The starting design was a 67-residue minibinder that lay against a DUF2188 domain-containing protein from Vibrio, using its second and third helices and the loop between them.

Target sequence: MWFVLNKELHMARNRYWVVWTNAIEQWQVKKTGNETALKNFNVKADAIDYGVDIAKRNIPSQLTIKKKDGQIEDERTYGNDPYPPKG

Starting binder sequence: QLSLSEYPGMTTREIRAHLRYLLPINHRLPATGNDKPTTPDDRMNAATNRHIAVLARILEERRRAAA

A model of the two together, with the target as the first chain:
């Protein structure tokens, strides 16, 4: 059984998203695996600030910021990355 | 007072009015460093988010049906 190896190899990573919702005209911060958003915001910058804060507090994590059209604008990785991106 | 099962019977206008009530509550609740509900404020925020998510889903379904 590879229980310990499986944990180390997968290194659970919390994945957060900043996405726009046309239906209610809000920026949402979401976590992969949750059925509902963590928080709604009128202003994109406020959603990003919250997303960065919660991702930094729950490392290892990644934050993906999307444009209103759904295209990825930015991806940020926090903590315990065995292959950290180069500058 | 309002349960999740009451929302499908509300008009679009009523749903938008209810969202105008719920969203400021969501905005005022403190942000925690924990992404799981661990405090009474976290539990209130999670409950409010469930209501907002259901209302948003209904609005999206109605917009698609009108298109």
């Amino acid at each position: 059984m590879w229980f310990v190896l499986n944990k180390e190899l997968h290194m659970a990573r919390n994945r957060y998203w900043v996405v726009w919702t046309n239906a209610i005209e809000q920026w949402q911060v979401k976590k992969t695996g949750n059925e509902t958003a963590l928080k709604n915001f009128n202003v994109k910058a406020d959603a990003i600030d919250y997303g960065v804060d919660i991702a930094k507090r729950n490392i290892p994590s990644q934050l993906t910021i999307k444009k209103k059209d759904g295209q990825i604008e930015d991806e940020r990785t926090y903590g315990n990355d065995p292959y950290p991106p180069k500058g | 007072q309002l349960s999740l099962s009451e929302y499908p019977g509300m008009t679009t206008r009523e749903i938008r009015a209810h969202l105008r009530y719920l969203l400021p509550i969501n905005h005022r609740l403190p942000a925690t460093g924990n992404d799981k509900p661990t405090t009474p404020d976290d539990r209130m925020n999670a409950a409010t988010n469930r209501h907002i998510a259901v209302l948003a889903r209904i609005l999206e379904e109605r917009r698609r049906a009108a298109a």

From helix 2, binder L19 and L23 rested on target I24 and Q26, while N26 hydrogen-bonded to target K39 and N40, and H27 to target Q26. In the loop, the L29 backbone bonded to target K39, A31 met target Y50, and D35 paired with target Y16 and K31. From helix 3, N45 and N49 bonded to the target backbone around L38, while A53 and A56 lay against target T36 and I24. All structures and binding effects described here are computational estimates, which only experiments could confirm. Each design was made from the best one so far, the incumbent.

The A56M/E60D design was predicted to bind worse than the start. In helix 3, A56 had sat against target I24 and E60 had only grazed target A23; the variant could not be placed reliably. Methionine may have been too bulky beside I24, but the two substitutions were not separated.

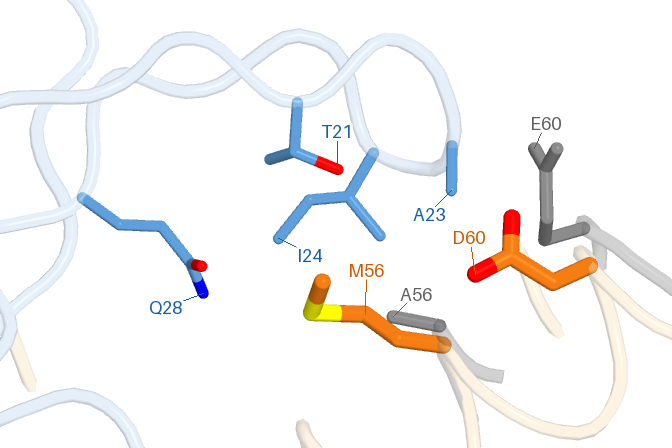
A56M/E60D near target T21, A23, I24 and Q28, with old side chains in gray, new ones in orange and target residues in blue. Only one of the repeated predictions is pictured each time, with dashes for its possible hydrogen bonds; some don't hold up in repeat predictions, and the text doesn't count them.

D35G gave worse predicted binding. This loop aspartate had formed a salt bridge with target K31 and a hydrogen bond with target Y16, while nestling against target L38 and I54. Glycine has no side chain to supply these interactions and tends to loosen a loop, which may explain why no dependable complex emerged.

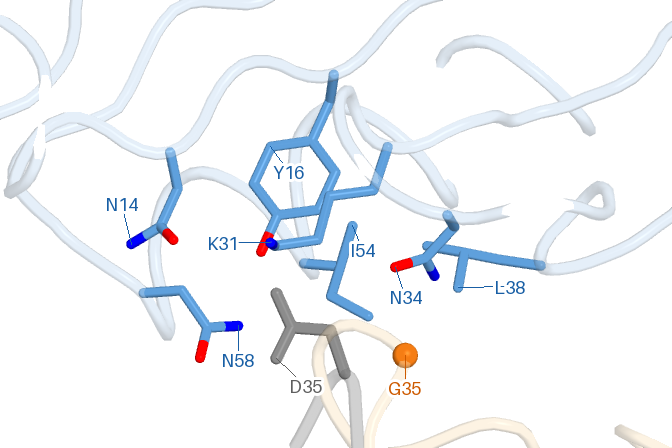
D35G with surrounding target residues, including Y16, K31, L38 and I54.

With L19F/T32D, the binder was predicted to bind far worse. L19 in helix 2 had leaned on target I24, and T32 in the loop had brushed target I54. The variant's position was uncertain, leaving the larger ring, the new charge or both as possible causes.

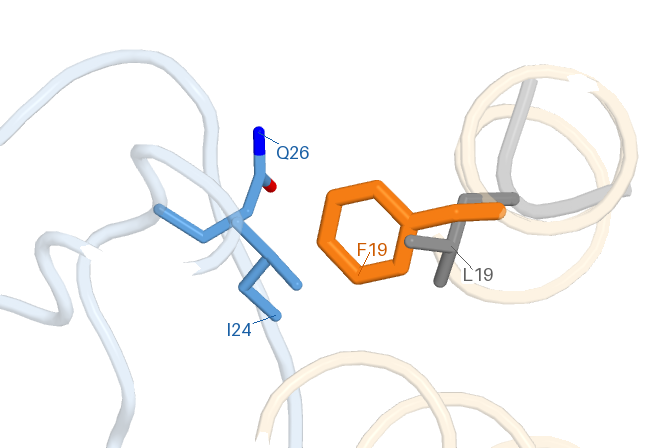
L19F, overlaid on the incumbent's pose, beside target I24 and Q26.

The loop substitution L29Q was predicted to make binding worse. L29 had bonded to target K39 through its backbone, which glutamine could in principle also do, yet no reliable arrangement was found. A nonpolar side chain may have helped hold this part of the loop in place.

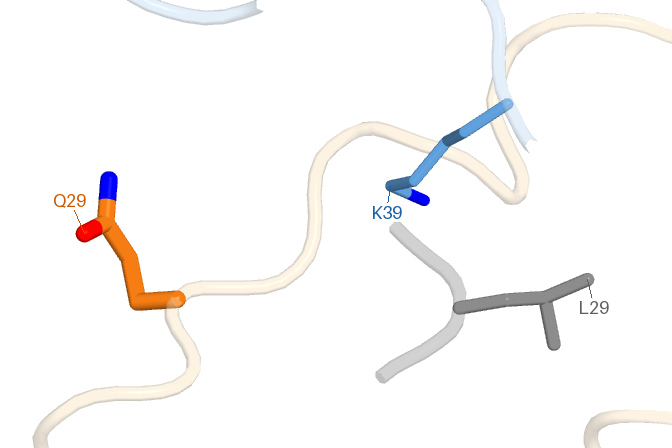
L29Q, overlaid on the incumbent's pose, beside target K39.

L29I, at the same position, was predicted to bind better and became the incumbent. The backbone hydrogen bond to target K39 was unchanged, so the contacts did not explain the gain. Isoleucine is nonpolar and branches close to the main chain, and it perhaps favored the extended shape suited to such a bond.

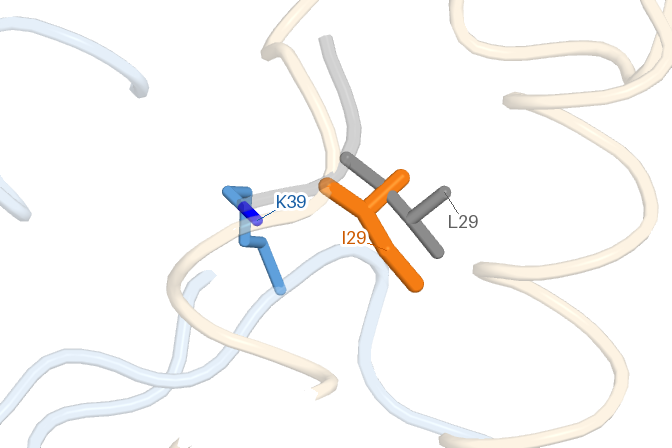
L29I beside target K39.

Adding N45Y/N49M to the I29 incumbent gave a design predicted to bind far worse. Both helix 3 asparagines had bonded to the backbone of target L38, and N49 also to the A37 backbone and N40 of the target. The variant had no trustworthy placement. Lost amide groups and added bulk were plausible causes, though this pair alone could not divide the blame.

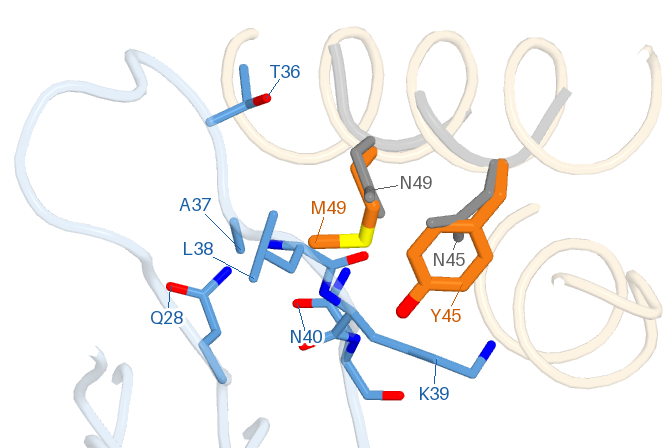
N45Y/N49M, overlaid on the incumbent's pose, near target Q28 and T36 through N40.

The D35Q design was predicted to bind worse. Glutamine kept the hydrogen bond to target Y16 and still touched target K31, but lost the salt bridge and the close fit against target Y16, L38 and I54. Together with D35G, this suggested that the site preferred a short, negatively charged side chain.

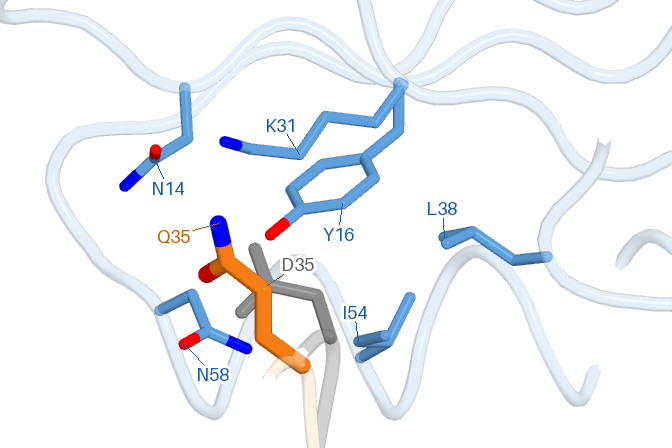
D35Q among target residues including Y16, K31, L38 and I54.

In helix 2, H27Q led to worse predicted binding. Glutamine preserved the hydrogen bond that histidine had made to target Q26. In the binder's loop, the G33 backbone gained a bond to target N58, while A31 lost contact with target K39. This exchange did not clearly account for the result, although the flat histidine ring may have fitted better than a flexible amide.

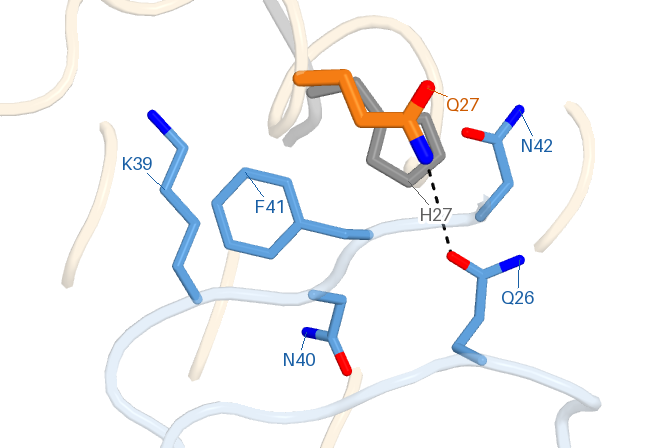
H27Q beside target Q26 and K39 through N42.

N49M on its own made predicted binding far worse. Methionine cannot reproduce the asparagine's hydrogen bonds to target A37, L38 and N40, and the binder no longer settled convincingly on the target. This substitution was thus enough for a large loss without N45Y, probably because the target backbone here needed a compact polar partner.

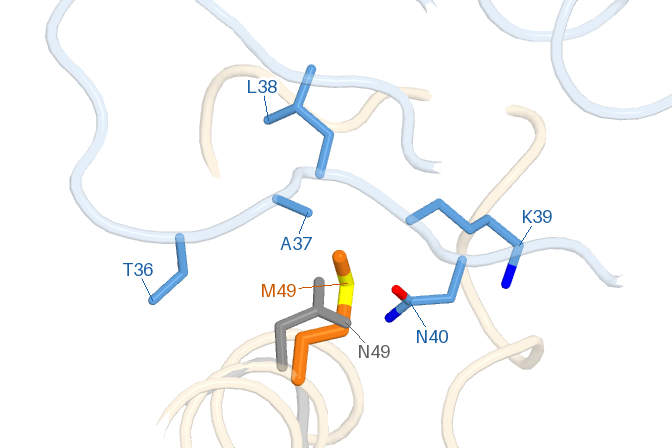
N49M, overlaid on the incumbent's pose, along target T36 through N40.

One helical turn away, N45L was predicted to bind better and was carried forward with L29I. Leucine gave up the hydrogen bond to the target L38 backbone and only skimmed target L38 and K39. Elsewhere, binder H27 gained a backbone bond to target K39 and contact with target N40, and the binder G33 backbone bonded to target N58. Binder A31 and D35 stopped pressing against target K39 and L38, respectively, and N49 lost its bond to target N40. The benefit may have come from a reseating of the interface more than from leucine's own contacts.

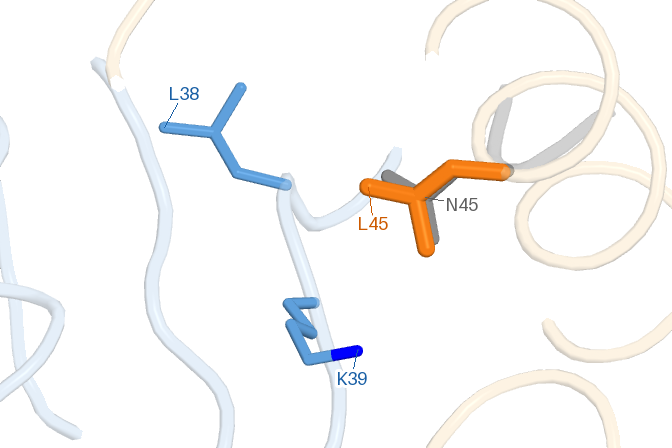
N45L beside target L38 and K39.

H27Q, now in the L29I/N45L background, was predicted to bind worse than the incumbent. Glutamine still bonded to target Q26, but it lost the backbone bond to target K39 and lay against target F41 instead of N40. Binder N26 also lost its backbone bond to target K39, although binder L45 gained contact with that lysine. Keeping the bond to Q26 was apparently not enough in either background.

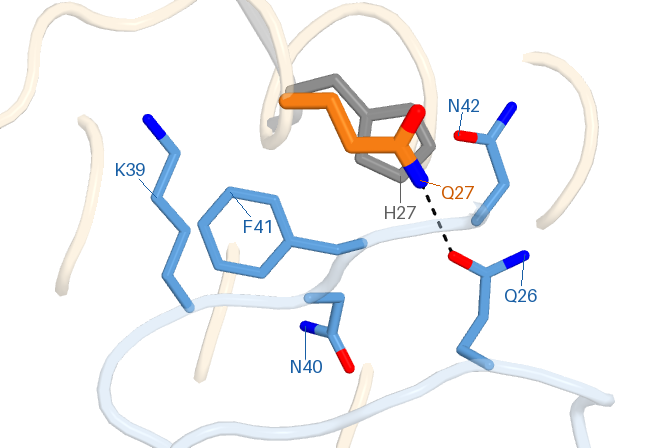
H27Q in the L29I/N45L background, near target Q26, K39, N40, F41 and N42.

The design carrying L19E was predicted to bind far worse. Leucine had offered a nonpolar surface from helix 2 to target I24, and with glutamate in its place the binding arrangement was left in doubt. Burying a carboxylate against an isoleucine strips it of water without supplying a polar partner, which was a likely reason for the loss.

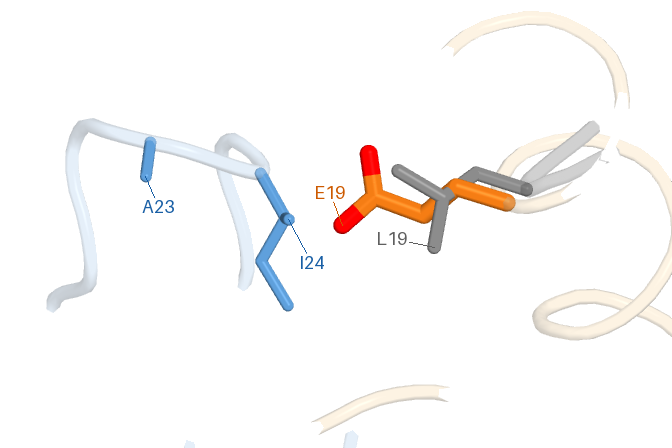
L19E, overlaid on the incumbent's pose, beside target A23 and I24.

For H27N, the prediction was far worse binding. Asparagine retained the backbone bond to target K39 but neither the hydrogen bond to target Q26 nor the contact with target N40. The neighboring binder N26 lost a hydrogen bond to N40 as well, while L45 gained contact with target K39. Asparagine was probably too short to reach Q26, which would fit its faring worse than glutamine.

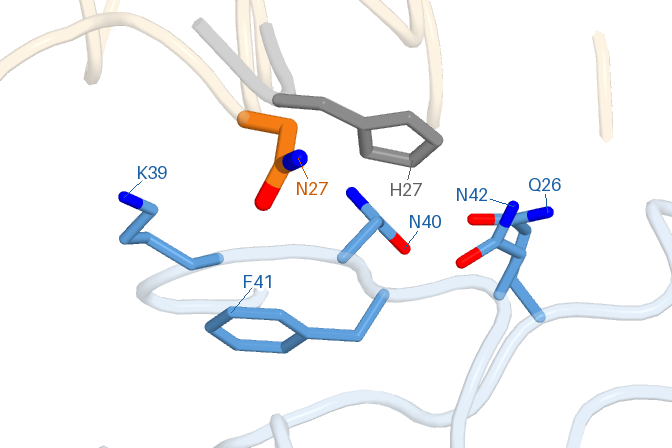
H27N with target Q26 and K39 through N42.

A53E, in helix 3, was predicted to bind worse. Glutamate rested on target T36 as alanine had, and it formed no new hydrogen bond or salt bridge. The contacts therefore showed no obvious cause, though a long, charged side chain without a partner may have been a burden at the interface.

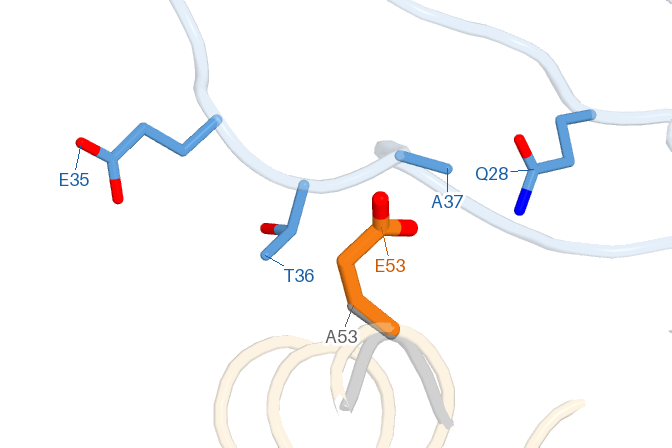
A53E near target Q28, E35, T36 and A37.

Combining D35Q/N49H produced a design predicted to bind far worse. In the incumbent, D35 had tied the loop to target Y16 and K31, and N49 had tied helix 3 to the backbone of target A37 and L38. No credible complex was obtained with both replaced. D35Q had already been unfavorable in an earlier background, and the histidine ring may also have crowded the target backbone, but N49H was not tested alone.

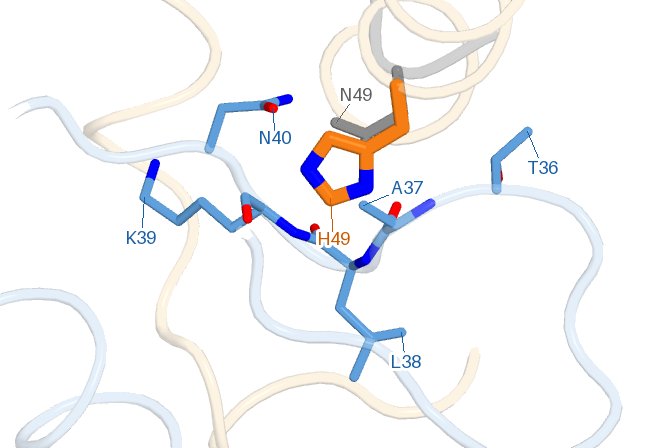
N49H, overlaid on the incumbent's pose, along target T36 through N40.

With I29D in the loop, predicted binding was far worse. Isoleucine had made a backbone hydrogen bond to target K39, whereas the aspartate variant could not be positioned with any certainty. A nearby lysine was evidently no guarantee that an acid would help. As with glutamine here, the result suggested that the loop relied on a nonpolar side chain to present its backbone.

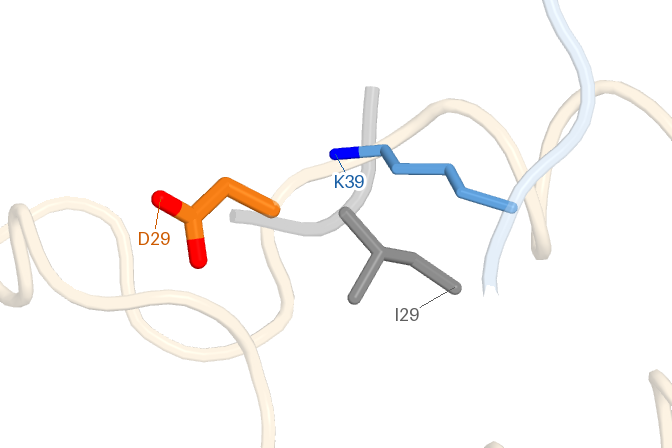
I29D, overlaid on the incumbent's pose, beside target K39.

Further along the loop, T32D was predicted to bind far worse. Threonine had only glanced off target R57, whereas the aspartate residue bonded to it through its backbone, and binder D35 regained contact with target L38. In helix 2, however, N26 lost a hydrogen bond to target N40, and H27 lost both its backbone bond to target K39 and its contact with N40. The local gain seemed to come at the expense of these central interactions. T32D might therefore have contributed to the earlier L19F/T32D result, and the effect of phenylalanine remained unknown.

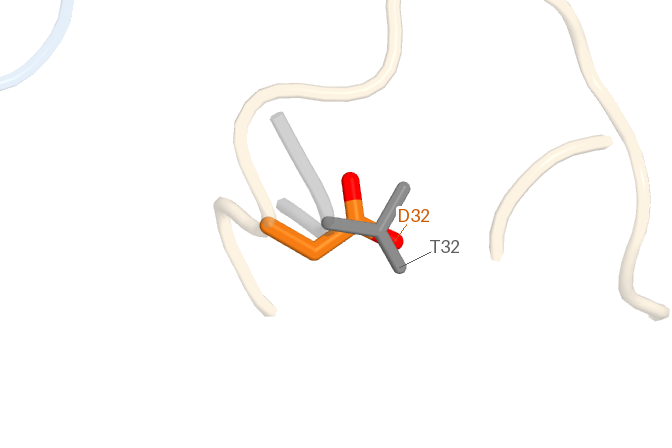
T32D in the binder, with no target residue near enough to be drawn.

The helix 3 pair N49S/A53D was predicted to bind far better and became the incumbent. Serine kept the hydrogen bond to the target L38 backbone but gave up the one to target A37. Aspartate, a turn further on, took over bonding to the A37 backbone, added a hydrogen bond to target Q28 and stayed against target T36. Binder L45 also gained contact with target K39. Since glutamate at position 53 had made no such bonds, charge alone was an unlikely explanation. The shorter acid may have had the appropriate reach, or serine may have made room for it; neither substitution was tested separately.

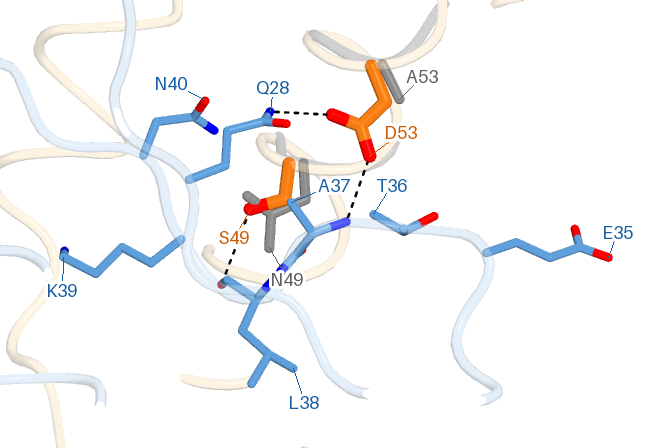
N49S/A53D beside target Q28 and E35 through N40.

The best design overall was L29I/N45L/N49S/A53D, which was predicted to bind far better than the start. Its interface was modelled with confidence and also included a hydrogen bond from binder R57 to the backbone of target E35.

Final binder sequence: QLSLSEYPGMTTREIRAHLRYLLPINHRIPATGNDKPTTPDDRMLAATSRHIDVLARILEERRRAAA

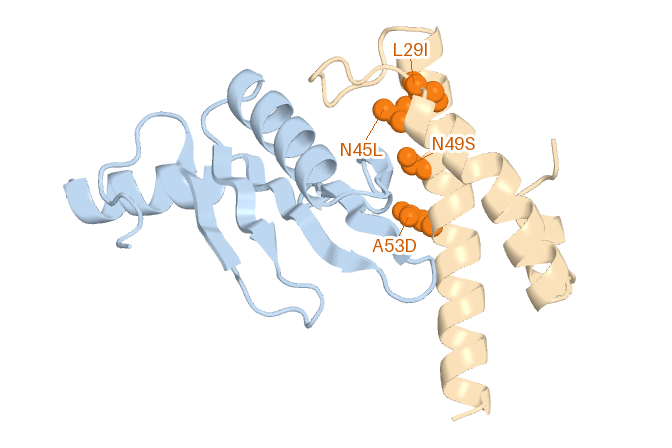
The whole final complex, with the target in pale blue, the binder in pale orange and the side chains from L29I/N45L/N49S/A53D as orange spheres.

Taken together, the predictions favored a binder that followed target residues T36 through N40 with hydrogen bonds, many involving main-chain atoms. Binder N26, H27 and I29 held the K39 and N40 end of this stretch. Histidine was preferred to either amide at position 27, where it also reached target Q26, and position 29 called for a nonpolar side chain, with isoleucine the best of those tried. On helix 3, short polar side chains did best, with S49 and D53 together engaging the target backbone and Q28, while leucine was preferred to asparagine at position 45. Around this core, the predictions favored aspartate at binder position 35, facing target Y16 and K31, and leucine at position 19 against target I24.

The predictions disfavored removing the charge at binder position 35, placing a polar residue at 29 or a bulky one at 49, and introducing glutamate at 19 or 53 or aspartate at 32. Larger side chains facing target I24 were tested only in paired substitutions, and neither pair helped. An added hydrogen bond did not by itself improve predicted binding, so each new contact had to be weighed against what was lost around target K39 and N40.